The target is the protein-export chaperone SecB from Lactiplantibacillus plantarum.

Target sequence: MEHTNGPVIKFQGYRIKKIKYNLYTPDDFNTKISDEGTEKLSFSISLSDDHKVGQVEMKTGFSNESNFQIGEVSVIGQFNINPSVTEREQIKMYLSQNGAAMLYPYVRVITSMITALDKGNVSILKTVNFTEFSE

Starting binder: NQGIPSPEEQLKIQKKYGPNSPYLKKFIKHYKKAKKYSKKIDKAHKDFLEGKLSFEEFMRKLKPLVDAFGYHGLFLVLYYIKWLKEQQ

Predicted complex (target, then binder):
């Protein structure tokens, strides 16, 4: 019996928290990109007091330079925590690595759908290795 | 960089410094499976972008692939940590 206690976290689903998608004039777009650059992928972790439920909130920016558009999405993934795992820092490690990796494919789909609605160009978020975000 | 090393790198270390470990073997098994499902996720996304799948079809395919990817990803981390503790 290889896995008597089962996985540390189990993905339950996601909810979209925010979508922003703005069209700019070429001048305004160039100013925003020049001043701020491309928004980075980021995420944060939360864990309920009883350690039964965890969340990953993932935020990412994206741009479509051909159409002078800049967007941002924020998505929350919910995870159930295996009751046999009680170490808070270990649970947070699994959420930040494995939870984020499970949520990201959905964030990519959402971004692709938003840009595809504009006829013409689709922006595709880069592949991310979430084991490299741990410090 | 604190990423998990590839199975090939771990096998070199095991061969040079230590005995065969059942934890290393389980890590390699789950790592290979997680990589397989990651590729299937990428293919499903490509099929959606190319119009071969509707949005609904893609979402139905995505869930079991992400579940399998997550399962193997969680256990590769577990067995990697167990292997590291065994090296102490």
């Amino acid at each position: 019996m290889e896995h008597t206690n089962g996985p540390v976290i189990k993905f339950q689903g996601y909810r979209i928290k925010k979508i922003k998608y703005n069209l700019y004039t070429p001048d305004d777009f160039n100013t925003k990109i020049s001043d701020e650059g491309t928004e980075k992928l980021s995420f944060s972790i939360s864990l309920s007091d009883d350690h039964k439920v965890g969340q990953v909130e993932m935020k990412t920016g994206f741009s479509n330079e051909s159409n002078f558009q800049i967007g941002e999405v924020s998505v929350i993934g919910q995870f159930n925590i295996n009751p046999s795992v009680t170490e808070r820092e270990q649970i947070k490690m699994y959420l930040s690595q494995n939870g984020a990796a499970m949520l990201y494919p959905y964030v990519r789909v959402i971004t692709s759908m938003i840009t595809a609605l504009d006829k013409g160009n689709v922006s595709i978020l880069k592949t991310v290795n979430f084991t490299e975000f741990s410090e | 960089n604190q990423g998990i090393p590839s199975p090939e790198e771990q096998l070199k270390i095991q061969k040079k410094y230590g005995p065969n470990s059942p934890y290393l073997k389980k890590f390699i098994k789950h790592y290979k499976k997680a990589k397989k499902y990651s590729k299937k996720i990428d293919k499903a996304h490509k099929d959606f972008l190319e119009g071969k799948l509707s949005f609904e079809e893609f979402m139905r395919k995505l869930k079991p692939l992400v579940d399998a990817f997550g399962y193997h990803g969680l256990f590769l981390v577990l067995y990697y940590i167990k292997w590291l503790k065994e090296q102490q």

All structures and outcomes here are computed, and none has been confirmed by experiment.

## M59R

The M59R variant is predicted to leave the binder less able to bind the target. Met59, in the binder's third helix, rests against target Tyr106, and with arginine there the model cannot place the binder reliably. Methionine offers a flexible, nonpolar surface to an aromatic ring, so a charged tip may be unwelcome, though the uncertain structure cannot confirm that. Met59 stays.

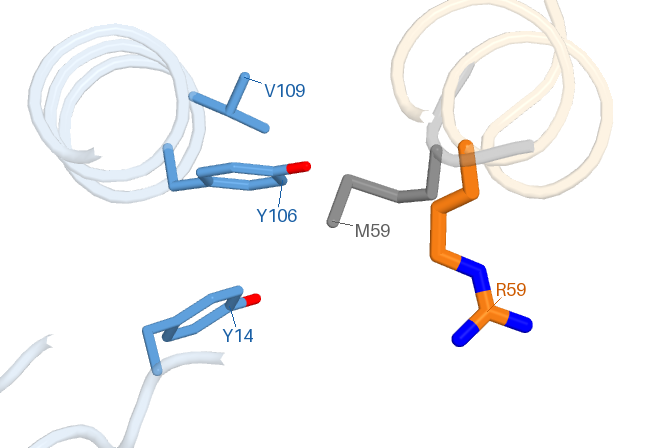
M59R laid onto the earlier pose near target Tyr14, Tyr106 and Val109, with the old side chain gray, the new one orange and target residues blue. These views use one predicted model apiece and draw its polar contacts as dashes; some don't hold up in repeat predictions, and the text doesn't count them.

## K26R

Modelled with the target, the K26R variant seems no different as a binder. Position 26 is in the binder's second helix, and neither lysine nor arginine keeps a lasting contact with the target. The swap also preserves the positive charge, so little changes. The baseline keeps lysine.

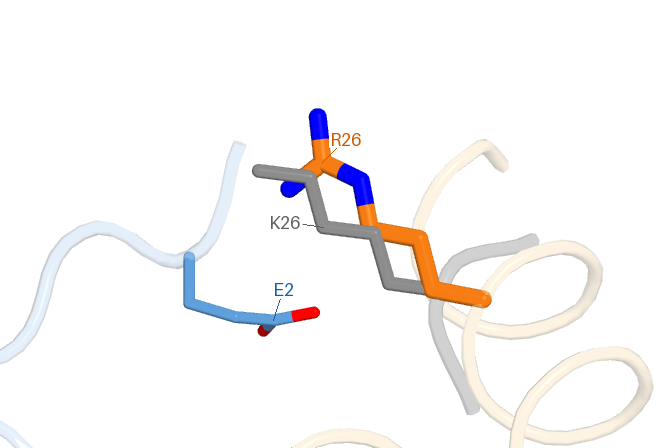
K26R shown with target Glu2.

## Y71K

In the Y71K variant, the predicted interaction is about as strong as in the baseline. Tyr71, in the third helix, lies against target Pro7, whereas lysine finds no regular partner. Elsewhere, binder Leu74 gains target Met102, and binder His30 loses its hydrogen bond to target Glu2. Aromatic rings pair well with proline, but this pairing appears dispensable or compensated for. The mutation is not kept.

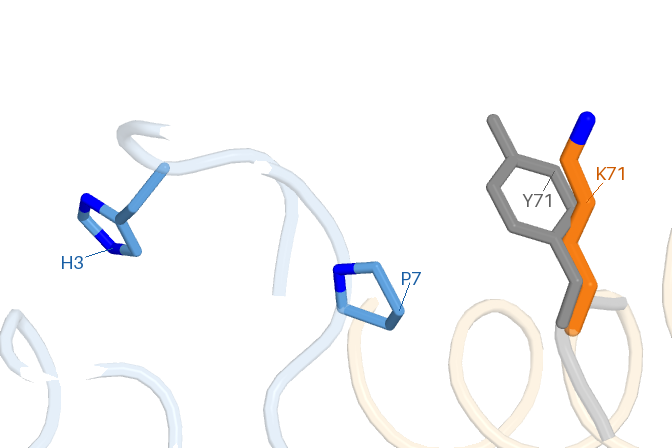
Y71K shown with target His3 and Pro7.

## F75L

With F75L, the binder is expected to grip the target about as well as before. Phe75, also in the third helix, covers target Gly6 and Pro7. Leucine is still hydrophobic but shorter, and it does not hold those contacts. The bond from binder His30 to target Glu2 disappears again, which suggests that neither it nor the ring contributes much. Phe75 remains.

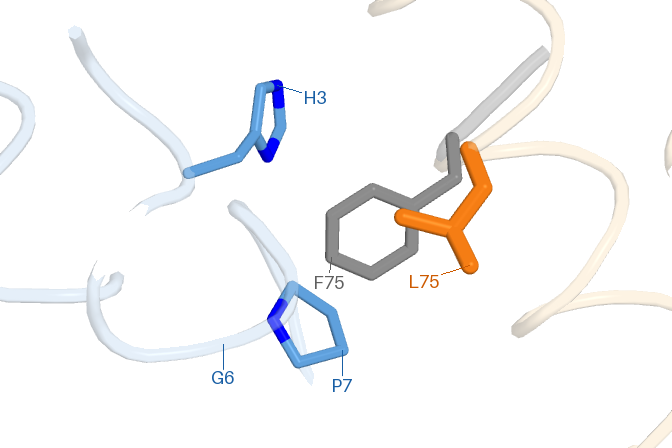
F75L shown with target His3, Gly6 and Pro7.

## L74F

Predicted affinity after L74F is essentially unchanged. Leu74, in the third helix, sits among target Ile9, Tyr94 and Asn98. Phenylalanine keeps Tyr94 but trades the other two for Gly6, Pro7 and Val8 in the target's N-terminal loop, and binder His30 again lets go of target Glu2. The larger ring seems to redistribute the packing without improving it, so Leu74 stays for now.

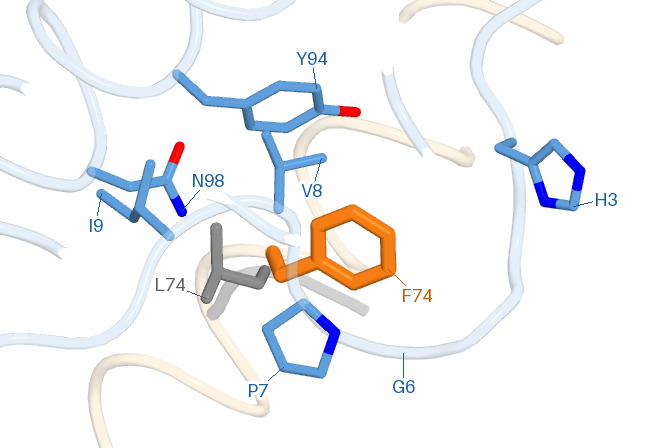
L74F shown with target Gly6, Pro7, Val8, Ile9, Tyr94 and Asn98.

## F75K

The F75K variant is predicted to leave the binder just as able to bind. Like leucine, lysine gives up the contacts with target Gly6 and Pro7, and the bond between binder His30 and target Glu2 is lost. Since both a nonpolar and a charged replacement are tolerated, position 75 probably lies at a forgiving edge of the interface. The baseline is unchanged.

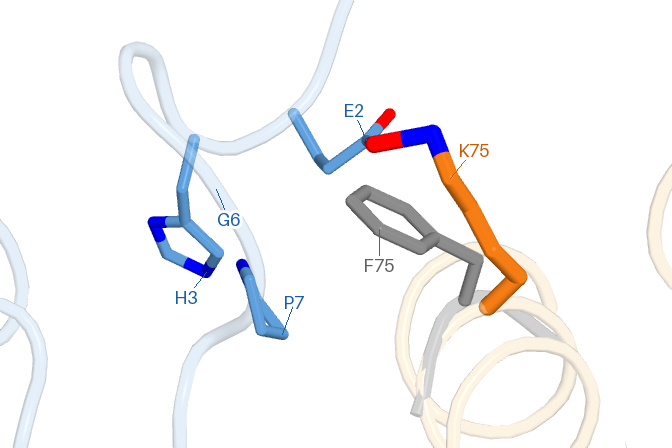
F75K shown with target Glu2, His3, Gly6 and Pro7.

## L49F

The modelled L49F variant appears to bind about as well as the baseline. Leu49, in the second helix, makes a hydrophobic contact with target Ile124. With phenylalanine, the binder docks differently and the ring lies against target Lys10. The similar outcome therefore describes another arrangement and does not show that the ring fits the original site. Leucine is retained.

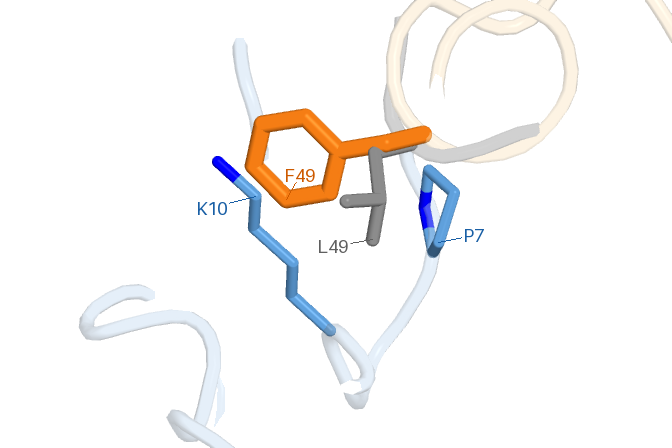
L49F with the old binder laid onto the new pose, shown with target Pro7 and Lys10.

## F55Y

In the F55Y variant, the computed interaction is weaker than in the baseline. Phe55, in the third helix, nestles against target Val109 and Met113, while the tyrosine version yields no trustworthy docking. The only chemical difference is a hydroxyl group, which plausibly has no room or no hydrogen-bond partner on this greasy patch. Phe55 stays.

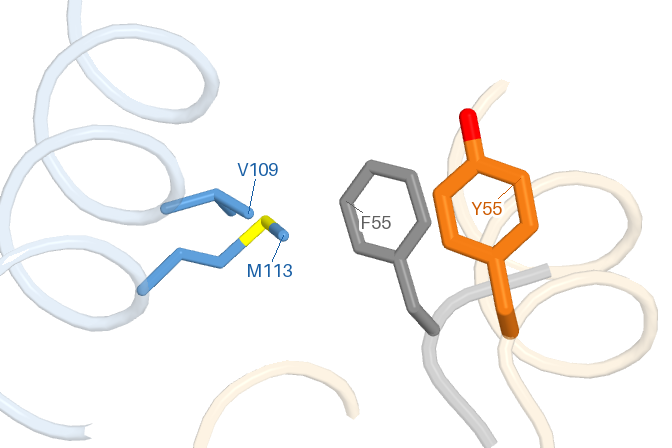
F55Y laid onto the earlier pose, shown with target Val109 and Met113.

## L78M

With L78M, the binder is predicted to grip the target better. Both leucine and methionine at this third-helix position only graze target Tyr94. Nearby, binder Leu74 gains target Met102 and loses Tyr94, and binder His30 loses its bond to target Glu2. Methionine's flexibility may let the region settle differently, but these contacts do not clearly explain the gain. L78M becomes the baseline.

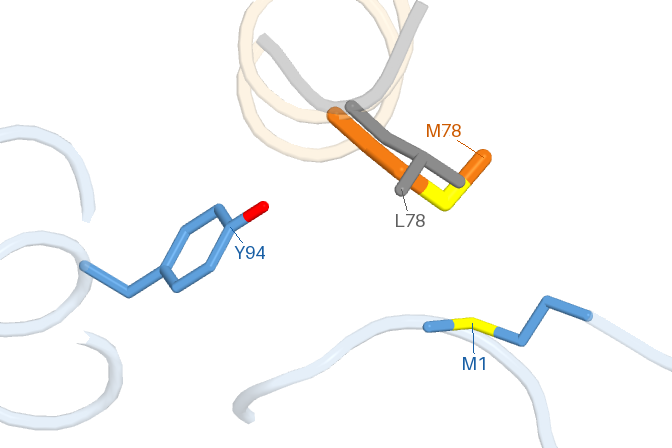
L78M shown with target Met1 and Tyr94.

## L74V

Predicted affinity after L74V, added on top of L78M, is greatly improved. In this baseline, Leu74 contacts target Pro7, Ile9, Asn98 and Met102. Valine keeps Pro7 and Asn98 and exchanges the others for Val8 and Tyr94. Binder Met78, about one helical turn away, now also sits firmly against target Val8 and Tyr94.

A reasonable inference is that compact valine lets this stretch of helix seat more snugly and brings Met78 into play. Phenylalanine was tolerated here earlier, so the site does not simply reject bulk. Valine is tested only alongside Met78, and its benefit may depend on that neighbour. Both are carried forward.

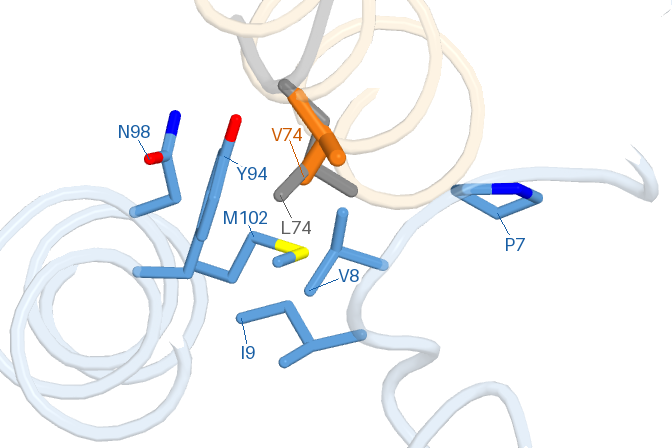
L74V shown with target Pro7, Val8, Ile9, Tyr94, Asn98 and Met102.

## K33E

The K33E variant is predicted to make the binder better able to bind. Position 33, in the second helix, has no persistent target contact as either lysine or glutamate, although binder Val74 picks up target Ile9. Reversing a charge in this lysine-rich helix might ease repulsion within the binder, but the contacts leave the cause open. K33E joins the baseline.

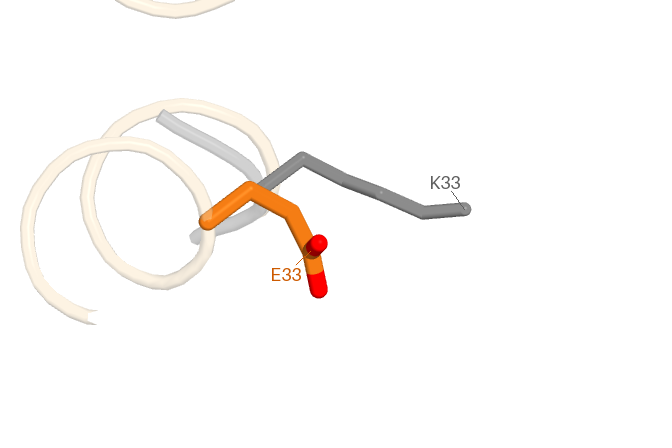
K33E, with no target residue close enough to be drawn.

## I28K

Modelled in the complex, the I28K variant looks no different as a binder. Neither isoleucine nor lysine at this second-helix position engages the target, which probably explains why such a large change in chemistry has so little effect. Ile28 is retained.

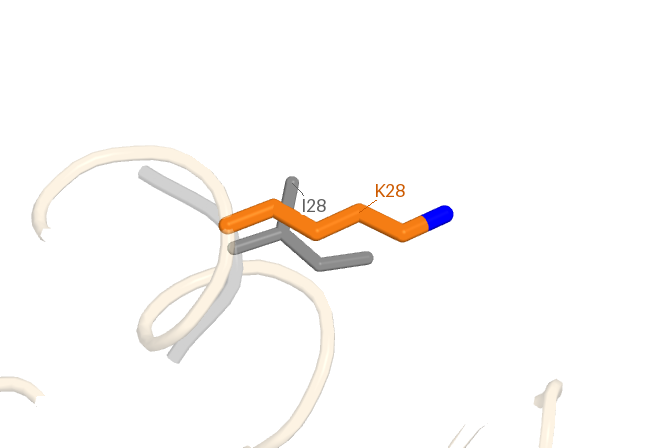
I28K, with no target residue near enough to appear.

## D67G

In the D67G variant, the predicted interaction is weaker than in the baseline. Asp67, in the third helix, only brushes target Phe11, and glycine loses even that. Such a light contact is a thin explanation. Glycine also tends to destabilize helices, which could matter between binder Val66 and Phe69, both interface residues. Asp67 stays.

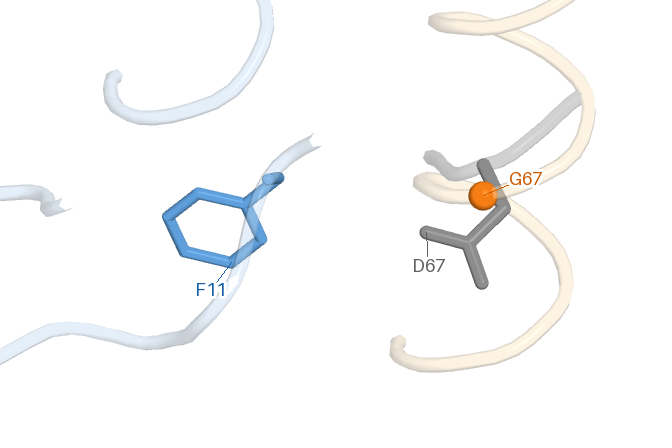
D67G shown with target Phe11.

## L49N

With L49N, the binder is expected to grip the target far worse. The contact between Leu49 and target Ile124 is gone, and the binder adopts a different pose, with Asn49 against target Lys10 and hydrogen-bonded to the backbone of target Phe11. That bond evidently does not make up for leaving the original arrangement.

Both replacements at position 49 change the pose, suggesting that leucine helps set it. Hydrophobic phenylalanine broke even and polar asparagine does not, though they are compared with different baselines. Leu49 stays.

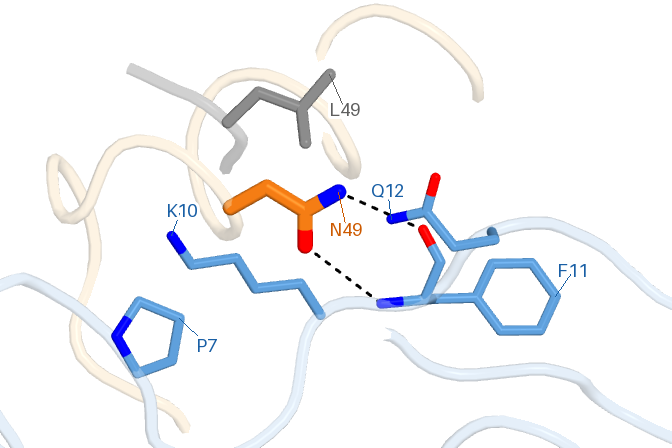
L49N with the old binder laid onto the new pose, shown with target Pro7, Lys10, Phe11 and Gln12.

## D67S

Predicted affinity after D67S is reduced. Serine, like glycine, loses the faint contact with target Phe11, so glycine's flexibility is unlikely to be the whole story. Both mutations remove a negative charge and shorten the side chain, and both residues are modest to poor helix formers. The contacts cannot separate these possibilities. Aspartate is kept.

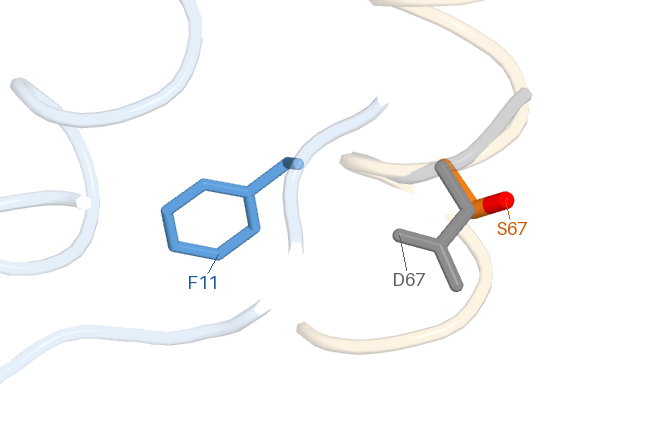
D67S shown with target Phe11.

## S6T

The S6T variant is predicted to leave binding much as it is. Ser6, in the binder's N-terminal loop, touches target Thr131. Threonine keeps the hydroxyl and adds a methyl group, yet does not maintain that contact, which therefore seems to be of little importance. The baseline keeps serine.

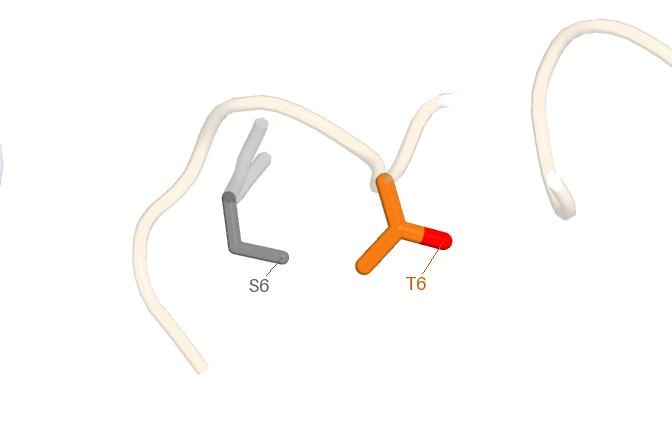
S6T with the old binder laid onto the new pose and no target residue close enough to be drawn.

## K63D

Modelled with the target, the K63D variant appears to be a weaker binder. Lys63, in the third helix, only skims target Tyr106, whereas aspartate forms a hydrogen bond to it. That bond may not repay the cost of stripping water from a carboxylate beside a hydrophobic patch. Aspartate also suits a helix less well and could repel binder Asp67 one turn away. Lys63 stays.

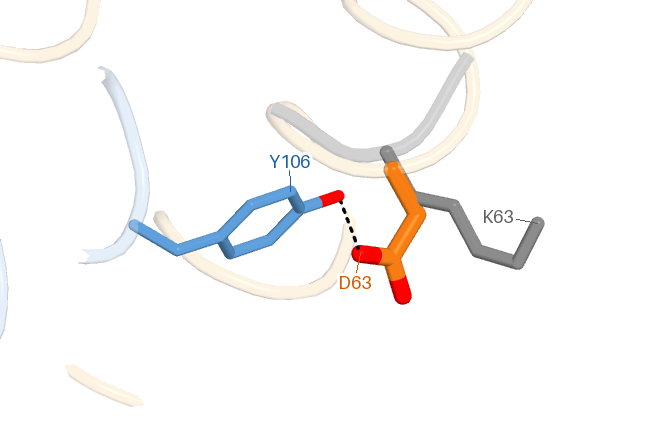
K63D shown with target Tyr106.

## What this target wants from a binder

The best design is L78M+L74V+K33E, which is predicted to bind far better than the starting binder and has a confidently modelled interface.

Final binder: NQGIPSPEEQLKIQKKYGPNSPYLKKFIKHYKEAKKYSKKIDKAHKDFLEGKLSFEEFMRKLKPLVDAFGYHGVFLVMYYIKWLKEQQ

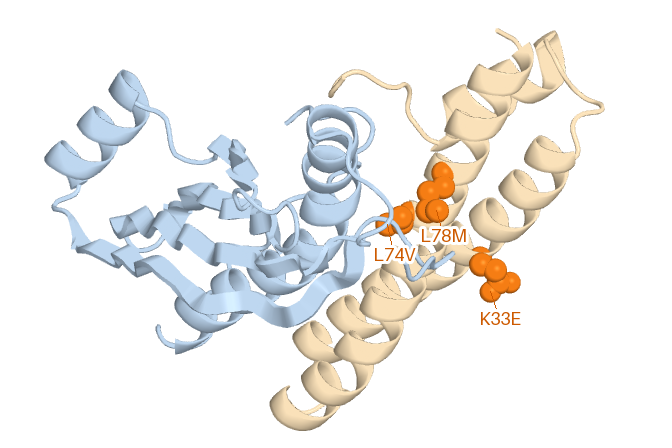
The final complex, with the target pale blue, the binder pale orange and the side chains that differ from the start as orange spheres.

The predictions favor a mostly hydrophobic face laid along the target's helical surface. Binder Phe48 and Phe55 meet target Met113, and Phe58 meets target Val109. Binder Met59, Leu62 and Val66 surround target Tyr106, while Ile41 and Phe69 cover target Pro105 and Ala101, respectively. Of these binder positions, only 55 and 59 are tested, and each prefers its nonpolar residue to the more polar one tried. Leucine at 49, against target Ile124, appears to help hold the pose.

The largest predicted gain comes between the target's N-terminal loop and its Tyr94 and Asn98. This site favors a small, branched hydrophobic residue at binder position 74 together with flexible methionine at 78, with binder Val77 and Ile81 also covering Tyr94.

The modelled polar anchors, neither of them tested by mutation, are at target Arg108, which pairs with binder Asp42 and His45, and target Asn98, which hydrogen-bonds with the backbone of binder Gly73. The predictions also favor glutamate at binder position 33 and aspartate at 67, for reasons the contacts do not settle. Binder positions 6, 26, 28, 71 and 75 tolerate the replacements tried.

The changes to avoid, going by these models, are a hydroxyl on the ring at 55, arginine at 59, asparagine at 49, aspartate at 63, and glycine or serine at 67. A new hydrogen bond is not enough reason to keep a mutation, since both L49N and K63D make one and are predicted to bind worse.